Researcher: The target is a chemotaxis phosphatase CheX-like domain-containing protein from Bacillota.

Target sequence: MDVKMVAPFVDAFFEILLQYGFSKVKRGNLSLKDKLLATNEVTAFIGLSEDIRGIVAFSMNQETAKGIASMMMMGVPVEEFDEMAQSAISEMANMVTGCASIGLEQNGLSVQISPPTLIVGNNVRGRLSRVKTLVVEVLTEVGMVEINVGLEM

Starting minibinder: MSEALIELFKKALRKHLENIDRTNNILKSEAYYEQRIQNLYNMFRYVFGEESFEEFEEFIEELR

Predicted starting complex, target first:
């Protein structure tokens, strides 16, 4: 997998978080993992197809997910990770991948993206990628988000 | 809810709607569009309380 396929999604994630009012967002470690994913407490998976194929996933603990959801809803407290908070995380994933896919299309790459699949739980493992995944840690005011990119051309 | 908070949410929602429209111009998927609108409606209800889908639709039409 070309590391350059990761940058559009990481850059879009930064931009989208800045739009929600985050101001201390920075990249942490980059690592390469096997096709089998062990998720954090909250994971949003989005599939890509056509010229670029595979999975992009945003994985975080529940407190971080509630913090992001709260910021997306203008600071309204989120005490439970309920259906409405889950919708916020799904919409964050859509914003990020939508933004990245527009950039890919502008560079001549045709893509289709799926609605996100949201998994909430502990110790969930899945074989979701056909290739090894690049994992990018993104550090935010409300916690760390792992961006998992398992894409191929 | 404060008037300032309402205006911030409107600004954020405009960005969501722009992203939806631009992405769906590429994807042309009714299912993708509908699930995104449903997500925004859920967020709207969280911020404004119990409101009908019709009230939400009127709200976002004024933003476009």
């Amino acid at each position: 997998m070309d590391v350059k396929m990761v940058a559009p999604f990481v850059d879009a994630f930064f931009e989208i978080l800045l739009q929600y009012g985050f101001s201390k967002v920075k990249r942490g470690n980059l690592s390469l993992k096997d096709k089998l994913l062990a998720t954090n407490e909250v994971t949003a998976f989005i599939g890509l197809s056509e010229d670029i194929r595979g999975i992009v996933a945003f994985s975080m603990n529940q407190e971080t997910a509630k913090g992001i959801a709260s910021m997306m809803m203008m600071g309204v407290p989120v005490e439970e990770f309920d259906e409405m908070a889950q919708s916020a995380i799904s919409e964050m994933a859509n914003m990020v991948t939508g933004c990245a896919s527009i950039g890919l299309e502008q560079n001549g790459l045709s893509v289709q993206i799926s609605p996100p699949t949201l998994i909430v739980g502990n110790n969930v493992r899945g074989r979701l990628s056909r290739v090894k995944t690049l994992v990018v840690e993104v550090l935010t005011e409300v916690g760390m988000v792992e961006i998992n990119v398992g894409l191929e051309m | 809810m404060s008037e300032a908070l309402i205006e911030l949410f409107k600004k954020a929602l405009r960005k969501h709607l722009e992203n939806i429209d631009r992405t769906n111009n590429i994807l042309k998927s009714e299912a993708y569009y509908e699930q995104r609108i449903q997500n925004l409606y859920n967020m709207f209800r969280y911020v404004f309380g119990e409101e009908s889908f019709e009230e939400f639709e009127e709200f976002i039409e004024e933003l476009r």

Modeller: All structures and effects on binding here are computed predictions, not laboratory measurements.

Researcher: What do A12→F, K15→I, H16→F and I26→V do in the binder's first helix?

Modeller: Predicted binding is stronger, making this the template. The pose shifts. F12 reaches target Y20 and M72 as well as M74, I15 adds target Y20, and F16 trades histidine's hydrogen bonds for contact with target M72. V26 forms a backbone hydrogen bond with target I113. Greasier side chains plausibly suit this methionine-rich surface, though no mutation can take sole credit.

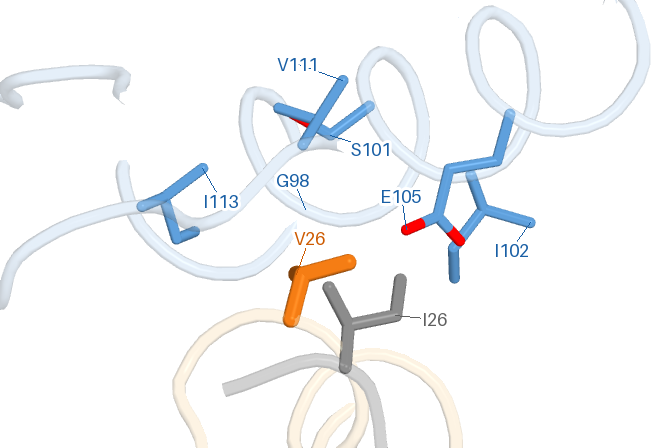
I26→V near target G98 and I113, with the old binder overlaid on the new pose, the old side chain gray, the new orange and target residues blue. In every panel, a dashed line is a polar contact in that particular model; the text goes by what most predictions agree on, which may be fewer bonds.

Researcher: Next come I15→L, R22→K, Y32→G and F48→V.

Modeller: Predicted binding is much weaker. In the second helix, glycine gives up Y32's hydrogen bond to target N94 and most of its packing, while V48 loses target M74. K22 keeps the salt bridge to target E15, so the missing rings are likelier causes.

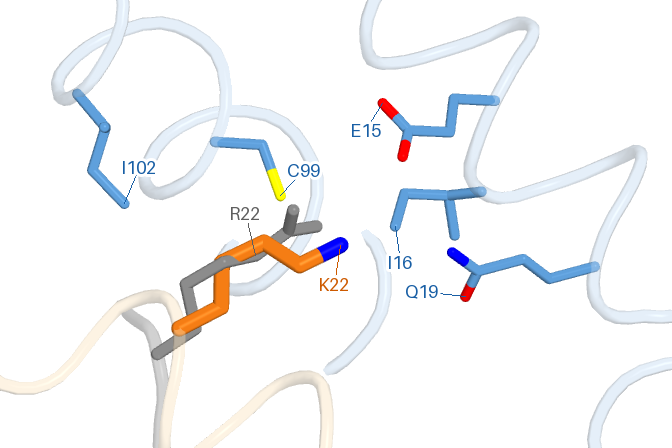
R22→K beside target E15, C99 and I102.

Researcher: What about N25→G, L27→M, E51→V and E57→K?

Modeller: They give stronger predicted binding and become the new template. M27 keeps only target I113 among leucine's partners, and the other mutated positions make no lasting contact. Binder K28, in the adjoining loop, gains target E50 and a hydrogen bond to the target's V111 backbone. The benefit may therefore be indirect.

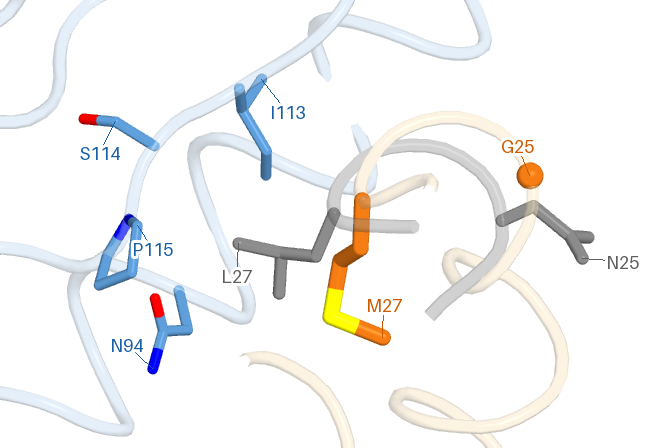
L27→M and N25→G near target I113, S114 and P115.

Researcher: And F9→Q, V26→L, N39→Q and N42→L?

Modeller: Predicted binding weakens sharply. L26 touches more of the target, but Q39 and L42 lose the asparagines' hydrogen bonds to target E91 and S87. Those short polar side chains may fit this polar stretch better.

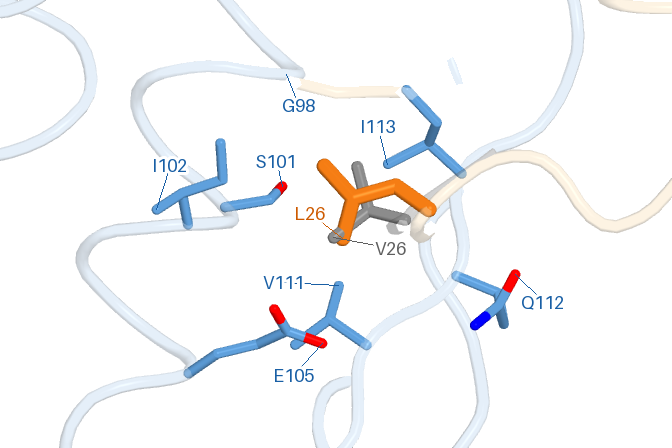
V26→L among target G98, S101, V111 and I113.

Researcher: How do I20→V, R22→K, Y32→H and F44→Y fare?

Modeller: Predicted binding is essentially unchanged, so the template stays. H32 preserves the hydrogen bond to target N94 and lies against target P115, suggesting another polar ring can serve here. K22 forms a salt bridge with target E15, and Y44 bonds to the target's M72 backbone, without net benefit.

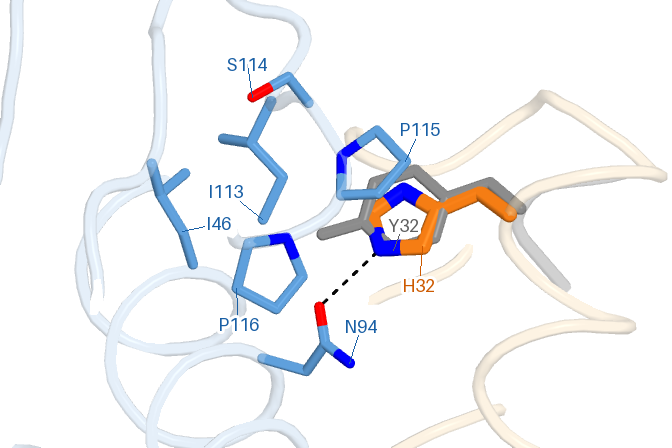
Y32→H beside target N94, S114 and P115.

Researcher: Take L8→V, F12→Y, R22→G and V26→M.

Modeller: The result is far weaker predicted binding, in a different pose. Y12 leaves target M72 and M74 and hydrogen-bonds to target E105, while M26 loses contact altogether. A hydroxyl may be unwelcome among the methionines, but the rearrangement obscures the cause.

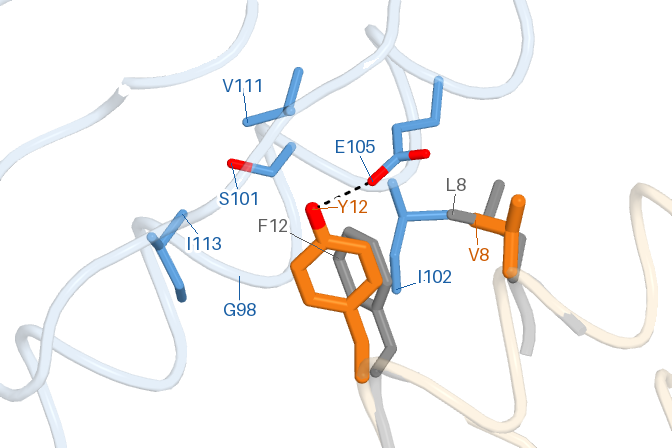
F12→Y and L8→V near target I102 and E105, with the old binder overlaid on the new pose.

Researcher: What happens with K28→H, Q35→E, M43→I and Y46→L?

Modeller: Predicted binding is weaker. H28 loses the salt bridge to target E50. In the second helix, I43 no longer reaches target M72, and L46, lacking a hydroxyl, drops the hydrogen bond to the target's M73 backbone. Reach and polar tips both seem to matter.

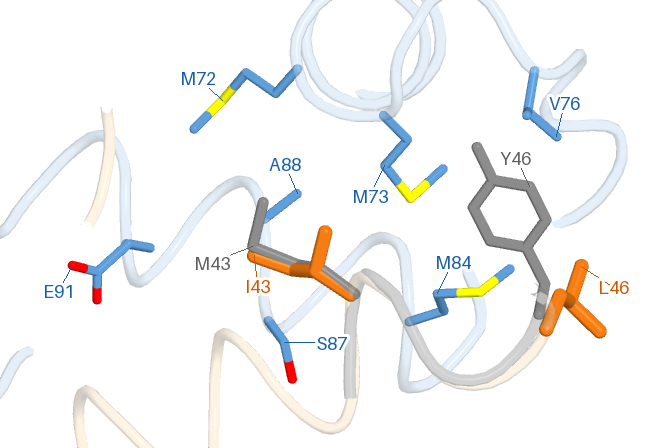
M43→I and Y46→L near target M72, M73, V76 and M84.

Researcher: And F9→L, V26→Y, R36→A and V47→F?

Modeller: These weaken predicted binding. Y26 gains a hydrogen bond to target E105 and F47 settles against target M74, but alanine removes R36's salt bridge to target E91. Binder K28 loses its salt bridge too, and these losses may outweigh the gains.

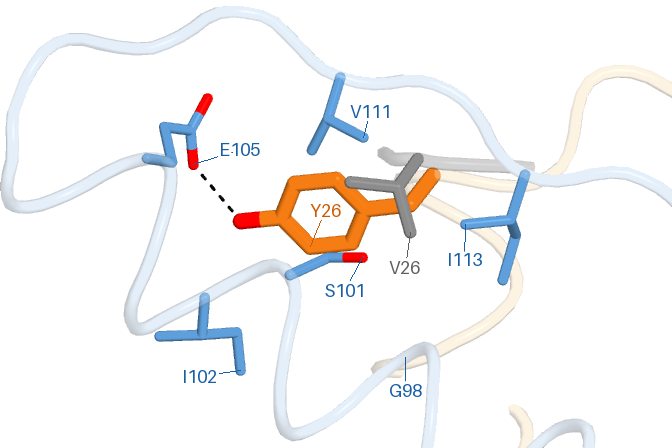
V26→Y beside target S101, I102 and E105.

Researcher: Consider L8→V, F9→Y, Y32→F and R36→N.

Modeller: Here predicted binding is much weaker. V8 and Y9 still touch target M74, but F32 cannot make tyrosine's hydrogen bonds to target N94 and S114. N36 bonds to target N94 instead, yet offers no charge to pair with target E91, perhaps a poor exchange.

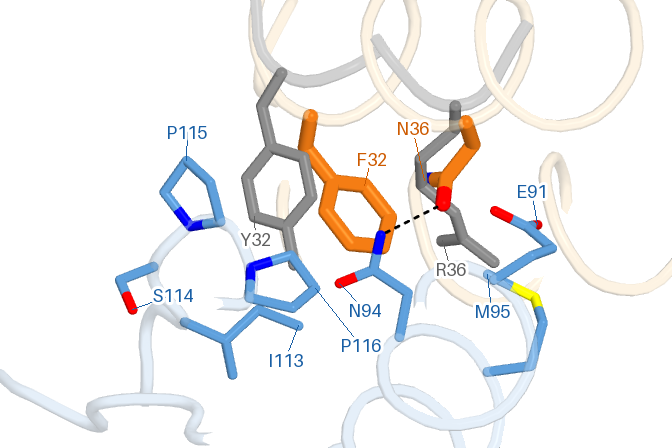
Y32→F and R36→N around target E91, N94 and I113.

Researcher: What follows from F16→W, T23→S, M43→A and Y46→H?

Modeller: Far weaker predicted binding, with the binder sitting differently. W16 leaves target Y20, M72 and M95, and S23 leaves target G98, C99 and I102. A43 and H46 abandon the patch around target M73. Enlarging one hydrophobic anchor while shrinking another may spoil the fit.

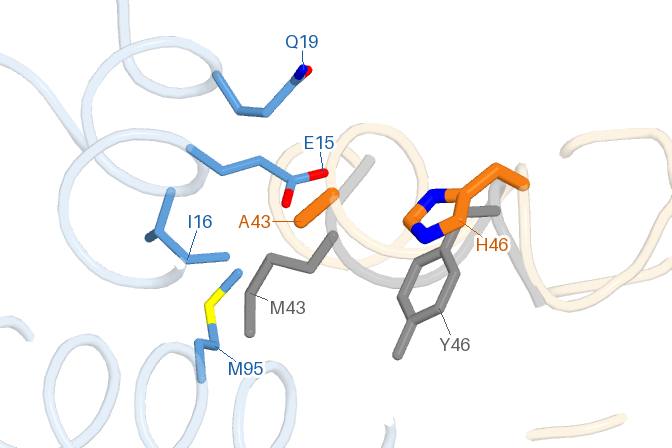
M43→A and Y46→H near target E15, I16 and Q19, with the old binder overlaid on the new pose.

Researcher: How about N19→K, Y32→V, N39→Y and V47→E?

Modeller: Predicted binding falls steeply, and no reliable pose emerges, so new contacts are unknown. The mutations replace hydrogen-bond partners of target M95, N94 and E91, and introduce a charge where V47 skims target M74. Any of these could contribute.

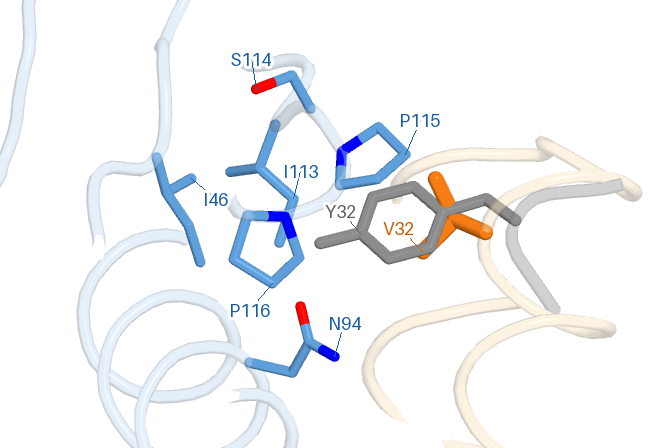
Y32→V near target N94 and P115, with the variant overlaid on the template's pose.

Researcher: Next are F9→E, I15→N, Y32→W and Y46→S.

Modeller: Predicted binding is much weaker, although W32 keeps most of tyrosine's contacts. S46 loses target M73, V76 and M84, N15 only grazes target Q19, and E9 puts a charge against target M74. Lost hydrophobic cover is a plausible reason.

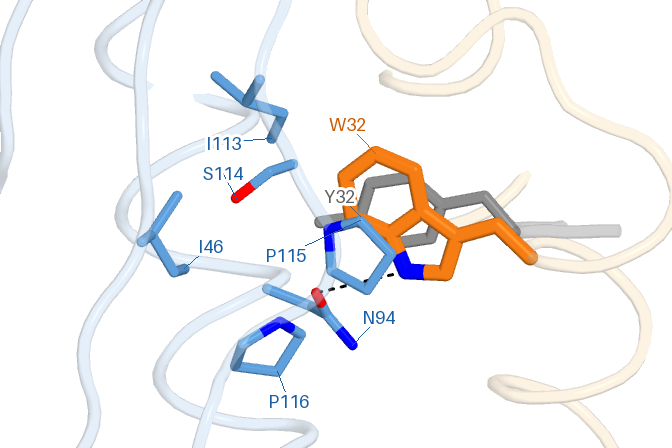
Y32→W beside target N94, I113 and P115.

Researcher: What do F12→M, R22→K, V26→F and R36→P do?

Modeller: They leave predicted binding weaker. M12 swaps target M72 for Y20, and F26 spreads onto target I102 and E105. Proline removes the salt bridge to target E91 and may distort the binder's second helix.

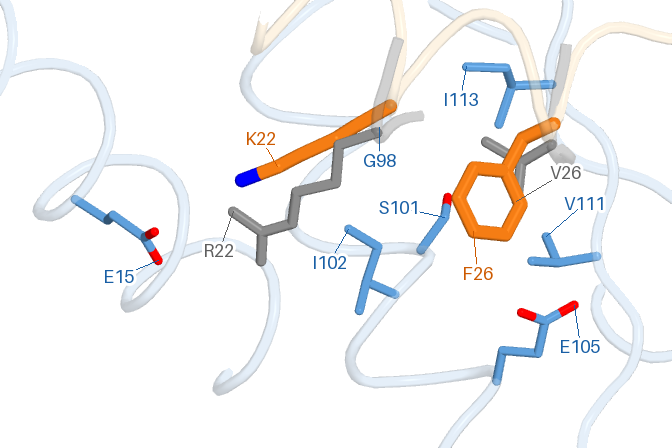
V26→F and R22→K near target S101, I102 and E105.

Researcher: And N19→D, I20→T, Y32→Q and Y46→R?

Modeller: Predicted binding weakens greatly. D19 loses the hydrogen bond to the target's M95 backbone and brings negative charge close to target E91, probably causing repulsion. Q32 lets go of target N94. R46 finds a salt bridge with target D82 but gives up target M73 and V76.

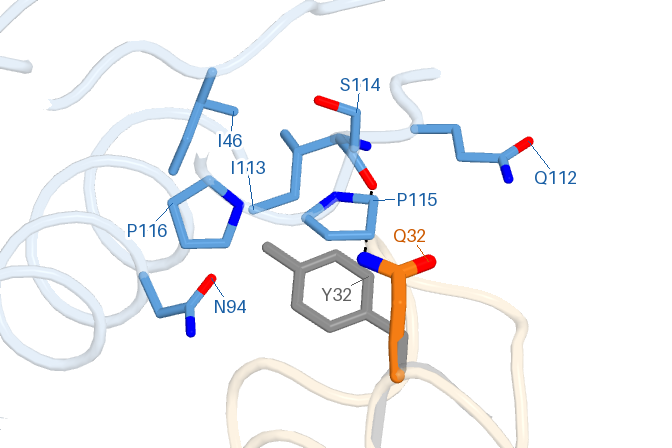
Y32→Q near target N94, I113 and P115.

Researcher: What of F16→Y, R22→F, K28→Q and R36→E?

Modeller: Predicted binding is far weaker, with no trustworthy pose to inspect. Judging from the template, Q28 would forfeit the salt bridge to target E50, E36 would face like-charged target E91, and Y16 would bring a hydroxyl among the target's methionines.

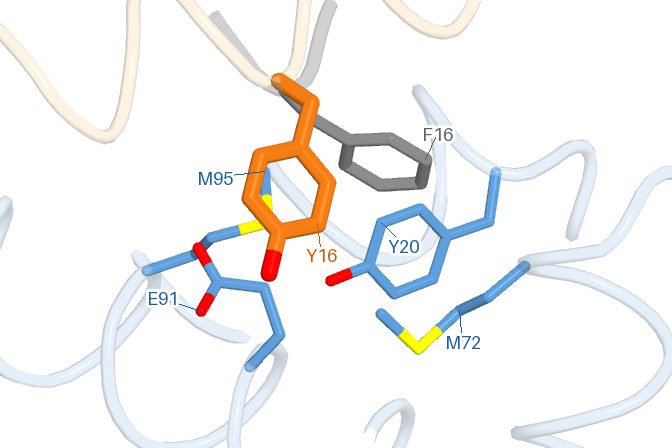
F16→Y near target Y20, M72 and M95, with the variant overlaid on the template's pose.

Researcher: Take F9→N, F16→K, I20→K and V26→N.

Modeller: The pose shifts and predicted binding is much weaker. N9 loses target M74, K16 replaces the ring's packing with a hydrogen bond to the target's M72 backbone, and N26 leaves target I113. The first helix appears to need its nonpolar face.

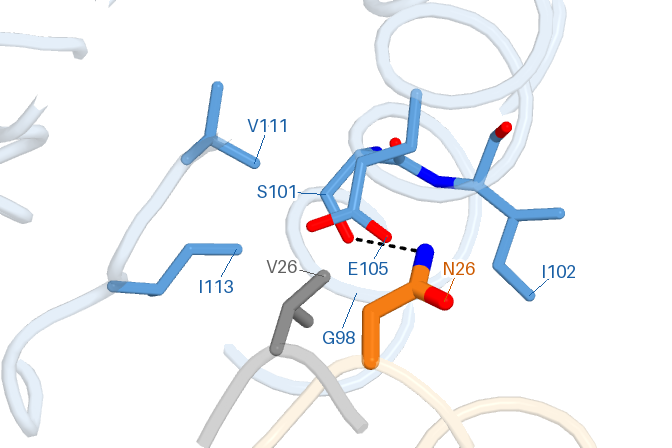
V26→N near target E105 and I113.

Researcher: How do N19→F, I20→V, R22→K and M27→F compare?

Modeller: Weaker predicted binding results. F19 adds target I16, Q19 and C99, and F27 adds target N94 and S114. However, the hydrogen bond from position 19 to target M95 disappears, as does binder K28's hold on target E50. Broader packing apparently does not compensate.

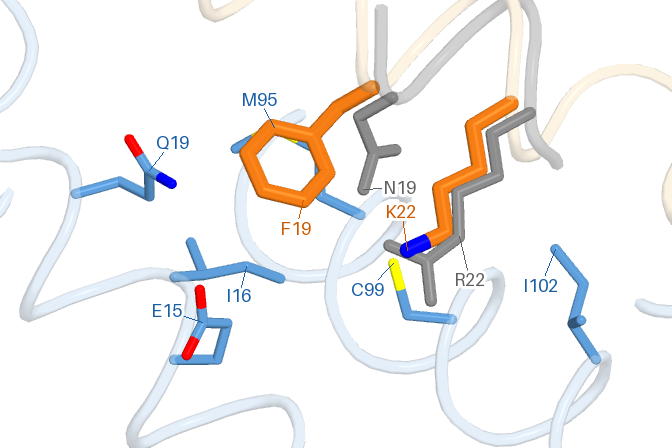
N19→F and R22→K near target I16, Q19, M95 and C99.

Researcher: And L8→I, R36→H, N42→K and F44→W?

Modeller: Predicted binding drops a long way. H36 reduces the salt bridge with target E91 to a hydrogen bond, K42 loses the bond to target S87, and both I8 and W44 lose target M74. Binder V26 also loses its backbone bond to target I113, so the damage seems distributed.

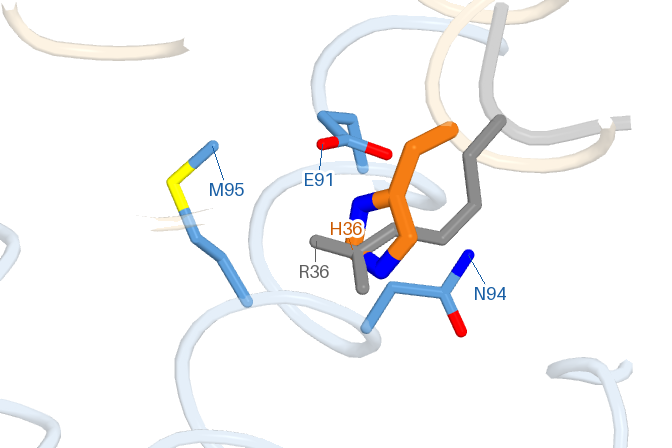
R36→H beside target E91, N94 and M95.

Researcher: What happens with L8→F, I15→L, N19→G and M43→Y?

Modeller: Predicted binding is far weaker. Y43 keeps methionine's partners and hydrogen-bonds to target S87, while F8 adds target Q19. But G19 loses target M95 and may destabilize the first helix, and binder F9 loses target M74. The contacts alone do not explain so large a drop.

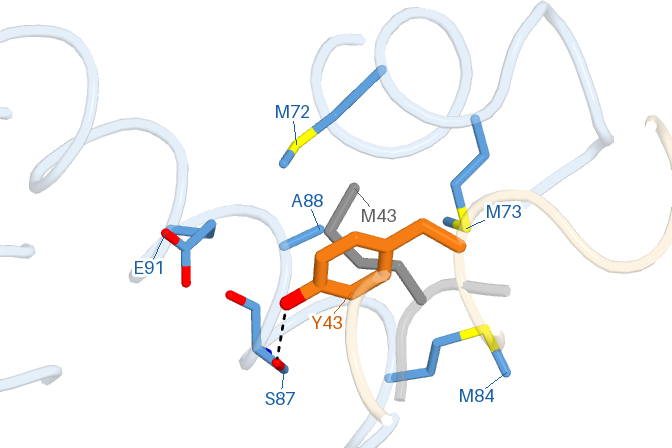
M43→Y among target M72, M73, S87 and E91.

Researcher: Which design is best overall?

Modeller: The template from the third trial, carrying A12→F, K15→I, H16→F, N25→G, I26→V, L27→M, E51→V and E57→K. Its modelled interface is confident, and its predicted binding is much stronger than the starting design's.

Final sequence: MSEALIELFKKFLRIFLENIDRTNGVMKSEAYYEQRIQNLYNMFRYVFGEVSFEEFKEFIEELR

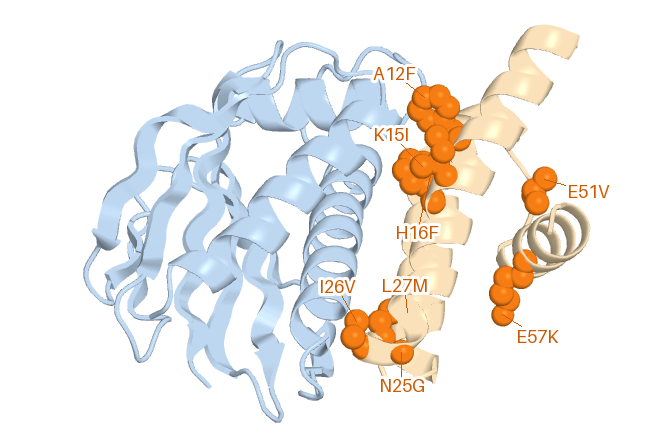
The final complex, target pale blue and binder pale orange, with side chains that differ from the start as orange spheres.

Researcher: What does this target want from a binder?

Modeller: Mutations came in groups, so individual preferences are inferences. The predictions favor hydrophobic cover over target Y20, M72, M73, M74 and M95, supplied by binder L8, F9, F12, F16, M43 and F44, with Y46 adding a ring and a hydrogen bond. They favor compact V26 against target I113, and a hydrogen-bonding ring at binder position 32, tyrosine or perhaps histidine, beside target N94 and P115.

Positive charges at binder R36 and K28 pair with target E91 and E50, while short amides at binder N19, N39 and N42 bond to target M95, E91 and S87. The predictions argue against acids near target E91, charges on the hydrophobic face, shrinking binder M43 or Y46, and adding bulk at the expense of these polar links.